# Designing a nanobody against a dinitrogenase iron-molybdenum cofactor protein

The target is a dinitrogenase iron-molybdenum cofactor protein from Peptostreptococcaceae: MKICFPVKEDKGLDSVLYGHFGTAPIFIVCDTETGEFEAVENGHLDPATGKHPEGQCNPVKALNGAVVDVAVVAGIGKGAMMKLGEAGISVYQGNSLLNVKGNLDMIKEGKLILFDINKTCLHHH

The starting nanobody, numbered sequentially along its chain, is: QVQLQESGGGLVQPGGSLRLSCAASGSISDFYILGWYRQDPGKGRELVALITSRGRTIYAGSVKGRFTISRDNAKNTVYLEMSSLKPEDTAVYYCNALRYTRSGSAETFWGQGTQVTVSS

All structures and outcomes here are computed predictions, and none has been confirmed by experiment.

1. What happens when the binder takes I58Y in CDR2 and S103G in CDR3? The pair is predicted to impair binding and is dropped. In the parent sequence, I58 rests against target M1, T32 and K108, while the S103 backbone hydrogen-bonds to target K78 and N118. The variant cannot be placed reliably, and either substitution could be responsible.

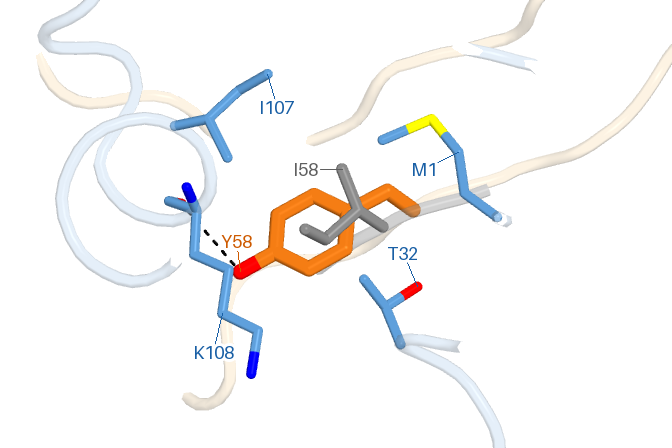
I58Y is shown with the old side chain in gray, the new in orange, and target M1, T32, I107 and K108 in blue. Here and below, any dashes link polar atoms that lie close in one sampled model; the text counts only contacts that most of the models share.

2. How does Y32N in CDR1 fare? It is inferior by the score. Binder Y32 has no consistent partner on the target, and the asparagine variant has no dependable pose, so the contacts leave the loss unexplained.

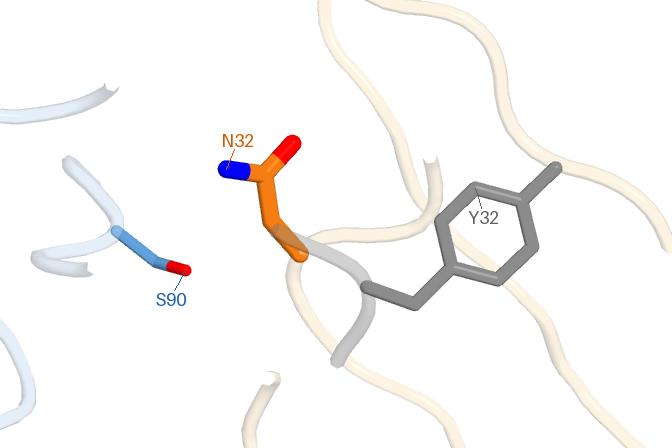
Y32N appears beside target S90.

3. What if CDR2 takes R54V and I58Y together? The calculation disfavors them, and the docking becomes uncertain. Binder R54 only grazes target V68, D69 and G88. Both variants carrying Y58 lose ground, hinting that the ring is too bulky beside target M1 and T32, though neither isolates it.

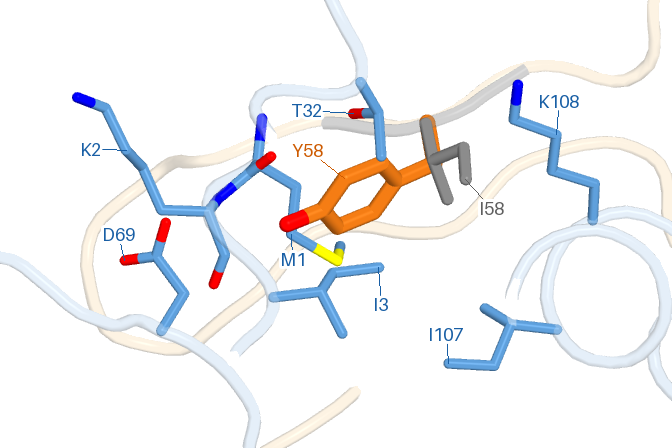
I58Y is overlaid on the parent's pose, near target M1, T32, D69 and K108.

4. Does I33L in CDR1 make a difference? Yes, the variant is less likely to bind, by the model. I33 lightly brushes target S90 and Y92. Leucine keeps the size but moves the branch point, so shape may matter, although there is no trustworthy pose to confirm it.

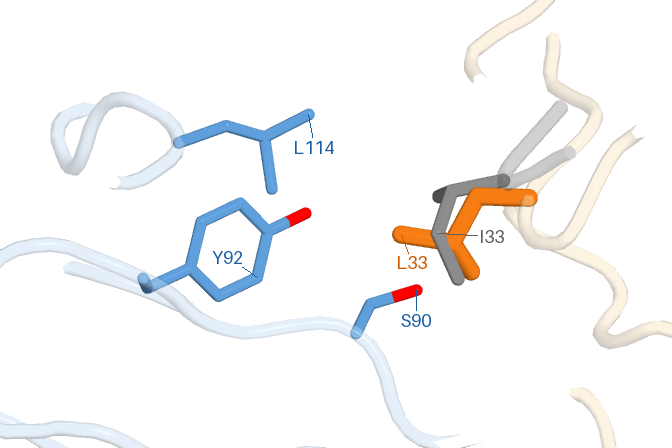
I33L is drawn with target S90, Y92 and L114.

5. What does F31I in CDR1 do? The variant is expected to be a weaker binder. F31 makes no lasting target contact, and the isoleucine version has no clear placement. The ring might support the loop, but the contacts offer no explanation.

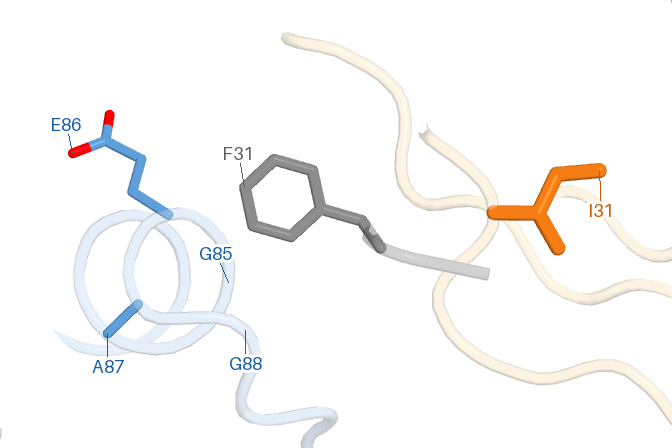
F31I is superimposed on the parent's pose, beside target G85, E86, A87 and G88.

6. How about Y100I in CDR3? It is predicted to impair binding. The tyrosine lies against target M81 and L114 and hydrogen-bonds to the backbone of target V91 and F115. An isoleucine side chain cannot make those bonds, which may be why this variant finds no settled pose.

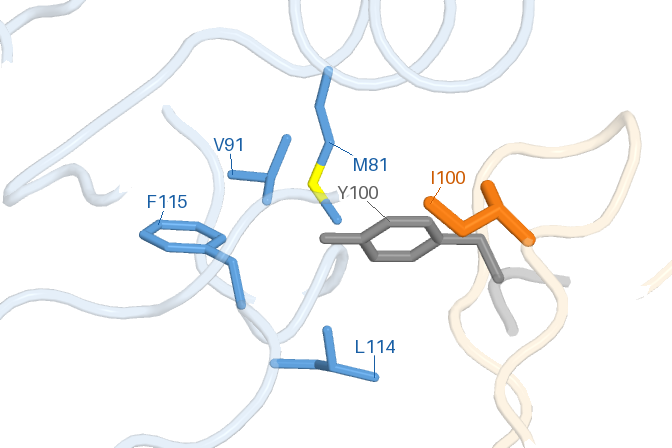
Y100I is shown among target M81, V91, L114 and F115.

7. What comes of F31L in CDR1 with G104L in CDR3? The pair is inferior by the score, so the starting design remains the parent. F31 has no regular partner, while G104 skims target M81, M82 and F115 through N118. Leucine could crowd that spot, but the pose is unreliable and the two effects cannot be separated.

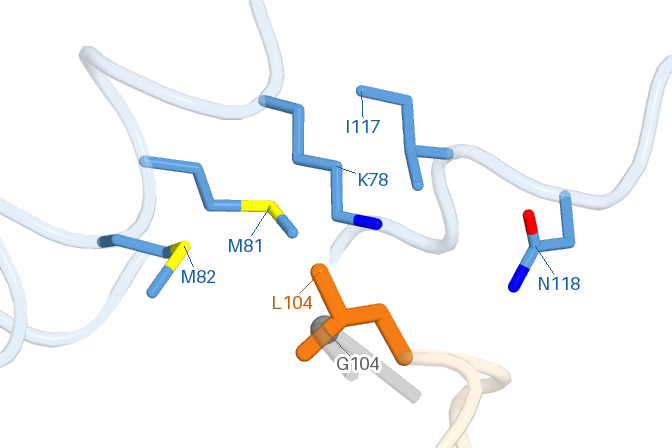
G104L appears with target K78, M81, M82, I117 and N118.

8. What is the effect of I58L in CDR2? It is predicted to improve binding and enters the parent sequence. Leucine keeps target M1 and T32 and trades K108 for I107, plausibly a better hydrophobic match. The pose shifts: binder framework L47 gains a backbone hydrogen bond with target G110 and contact with L112, and binder T52 reaches target D69. Binder Y100 leaves target L114, while binder S105 and A106 lose their bonds to target N118 and D116.

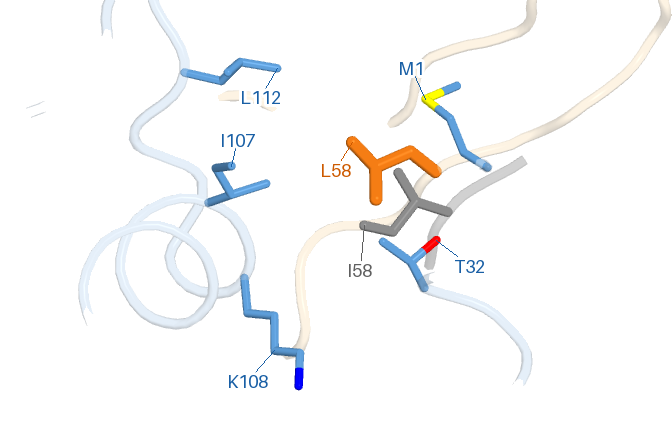
I58L is drawn among target M1, T32, I107, K108 and L112.

9. How do R56N in CDR2 and S103Y in CDR3 fare together? They are disfavored by the calculation and give no convincing pose. R56 lies against target M1 and forms a salt bridge with D69, whereas binder S103 merely brushes target K78 and M82. Losing the charge pair is a plausible cause, though it is not tested alone.

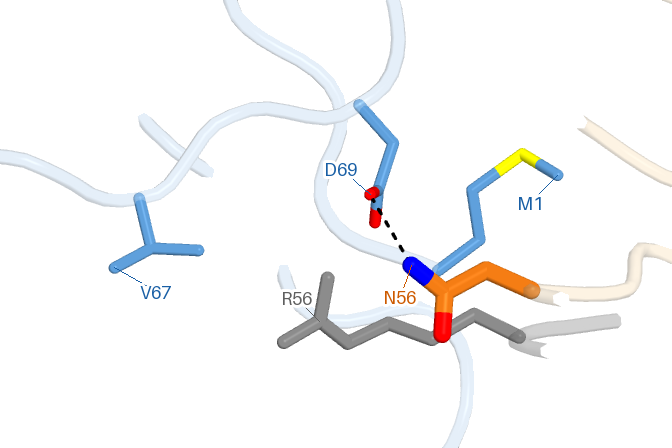
R56N is shown beside target M1, V67 and D69.

10. What if Y32N and Y100I are now combined? The variant is superior by the score and becomes the parent. Beforehand, binder Y32 touches target G85 and G88 and bonds to the G85 backbone, while N32 only grazes G88. Binder position 100 moves from target M81 and G85 to G85 and G88. Binder T57 gains a backbone bond to target E33, and binder I33 loses its packing against target S90. Each substitution was unfavorable alone in the starting design, so the shifted pose or the pairing may explain the reversal.

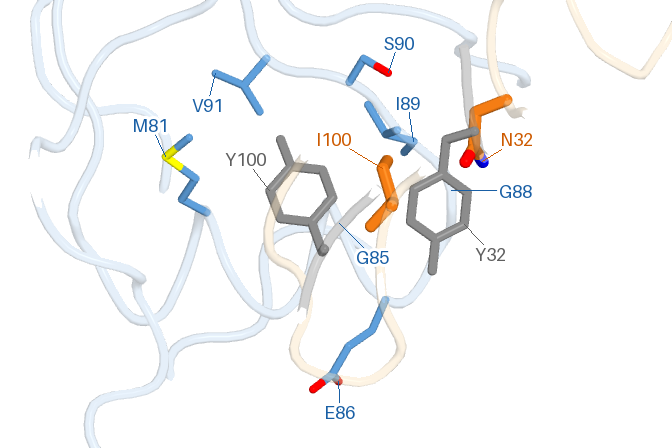
Y100I and Y32N appear with target M81, G85, G88, S90 and V91.

11. Where do I100Y and S105R in CDR3 lead? The variant is far less likely to bind, by the model, and is discarded. I100 sits against target G85 and G88, and binder S105 has no stable contact. The restored ring may no longer fit, but with no reliable pose, the arginine is equally suspect.

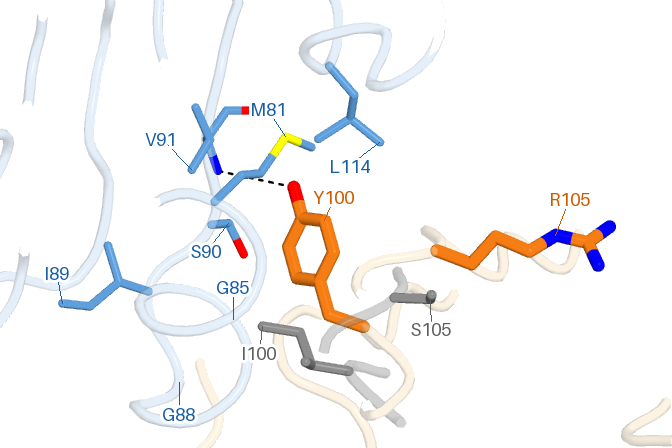
I100Y and S105R are drawn with target M81, G85, G88, V91 and L114.

12. Does G55H in CDR2 matter? Predicted binding is essentially unchanged, and the parent keeps its glycine. Neither residue consistently touches the target, which suggests that this position lies outside the interface.

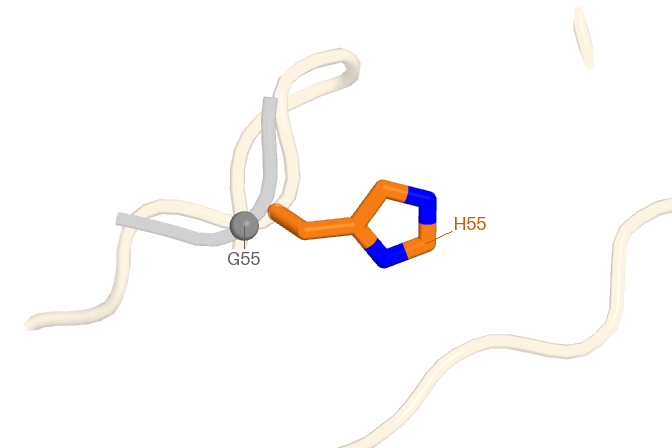
G55H is shown with no target residue close enough to draw.

13. What follows from T52S in CDR2? The variant is expected to be a stronger binder and is carried forward. Serine keeps the contacts with target M1 and D69 and adds a hydrogen bond to D69, perhaps because losing the methyl group frees the hydroxyl to turn. Binder N32 now bonds to the target G85 backbone and rests on G88. Binder I100 exchanges target G88 for M81, and binder T57 loses its bond to target E33.

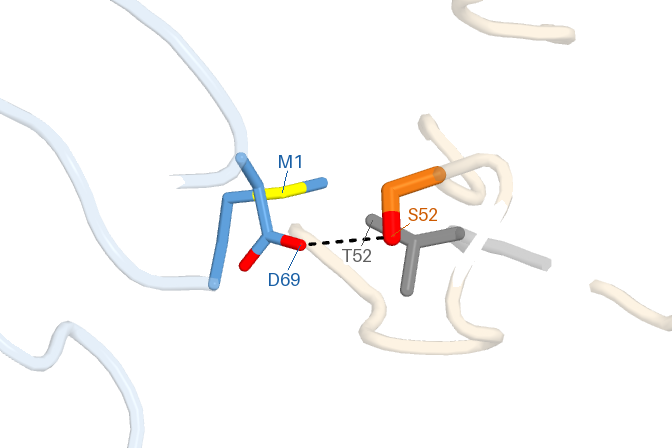
T52S appears next to target M1 and D69.

14. How does CDR2 respond to S52R with S53N? The calculation strongly disfavors the pair. R52 still touches target M1 and D69, forms a salt bridge with D69, and bonds to the backbones of D69 and G88. However, binder N53 loses the bond that S53 makes to the target G88 backbone. Binder N32 also loses its hold on target G85 and G88, as does binder I100 on target M81. These losses seem to outweigh the new salt bridge, and both serines stay.

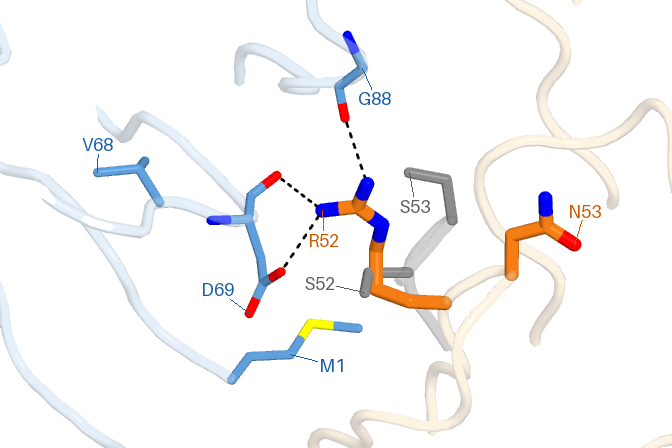
S52R and S53N are shown with target M1, V68, D69 and G88.

15. What about I33S in CDR1 with L98S in CDR3? The variant is far superior by the score and becomes the parent. Where I33 presses against target S90 and Y92, S33 hydrogen-bonds to Y92. Binder S98 keeps the leucine's contact with target L114. Binder Y37 gains a bond to the target L112 backbone, and binder L50 meets target M1 and Y92. Smaller side chains may let the surfaces close together, though the credit belongs to the pair.

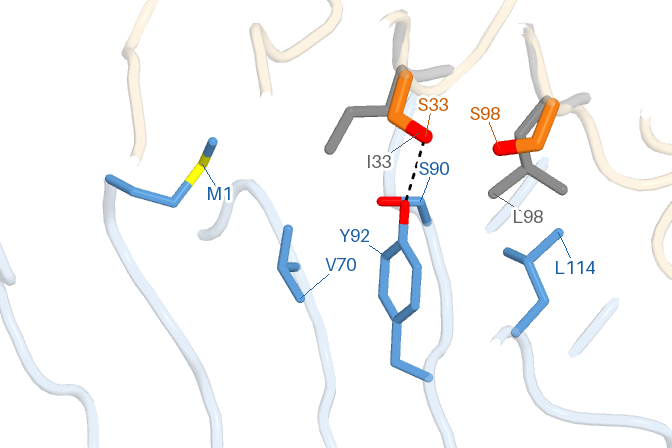
I33S and L98S are drawn with target M1, V70, S90, Y92 and L114.

16. Does A106V in CDR3 change anything? The variant is about level by the score and is not kept. Alanine skims target M81 and F115, and valine adds only glancing contact with target L114 and I117. Meanwhile, binder Y37 loses its bond to target L112, and binder T108 slips off target L114.

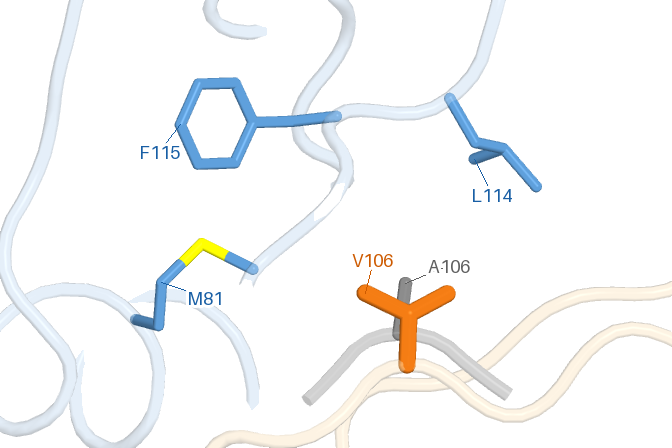
A106V appears near target M81, L114 and F115.

17. How does I51Y in CDR2 compare? It is about as likely to bind, by the model, so isoleucine stays. I51 hardly reaches target M1, and tyrosine finds no lasting partner. Binder N32 loses packing against target G88 and I89 at little apparent cost.

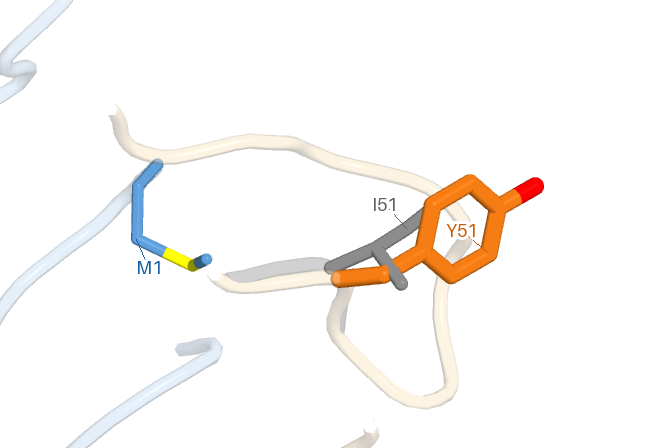
I51Y is shown with target M1.

18. What does R102I in CDR3 bring? The calculation is indifferent, and the parent stands. Both side chains only graze target M82, so charge seems to matter little here.

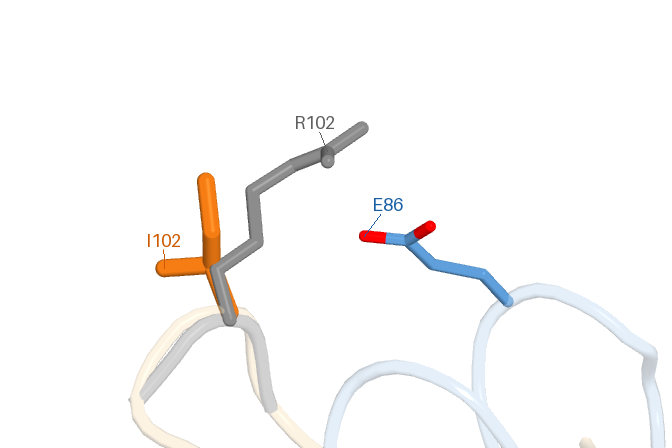
R102I is drawn with target E86.

The best design is variant 15, which carries Y32N, I33S, T52S, I58L, L98S and Y100I. It has a confidently modelled interface and is expected to be a much stronger binder than the starting nanobody: QVQLQESGGGLVQPGGSLRLSCAASGSISDFNSLGWYRQDPGKGRELVALISSRGRTLYAGSVKGRFTISRDNAKNTVYLEMSSLKPEDTAVYYCNASRITRSGSAETFWGQGTQVTVSS

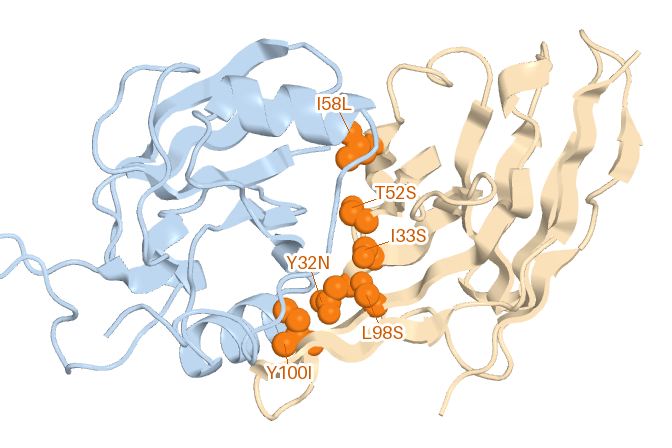
The final complex shows the target in pale blue, the binder in pale orange, and the side chains that differ from the start as orange spheres.

The predictions favor a binder whose CDR2 gathers around target M1 and D69. That means a small hydrogen-bonding side chain at binder position 52, arginine at 56 for the salt bridge, and leucines at 50 and 58 against the methionine. Binder S53 adds a bond to the target G88 backbone.

Along the target surface from M81 to Y92, the favored combination is compact. Binder N32 and S33 supply hydrogen bonds, while aliphatic I100 covers target M81, G85 and V91. Nearby, the small binder S98 meets target L114. These four residues arrive in pairs, so their individual worth is uncertain. The binder framework also contributes, with Y37, L47, G61 and K64 bonding to the target backbone.

The predictions argue against variants that put tyrosine at binder position 58, remove R56, enlarge 52 and 53 together, or pair Y100 with R105, although all of this evidence comes from double substitutions. The changes tried at 51, 55, 102 and 106 offer no predicted gain.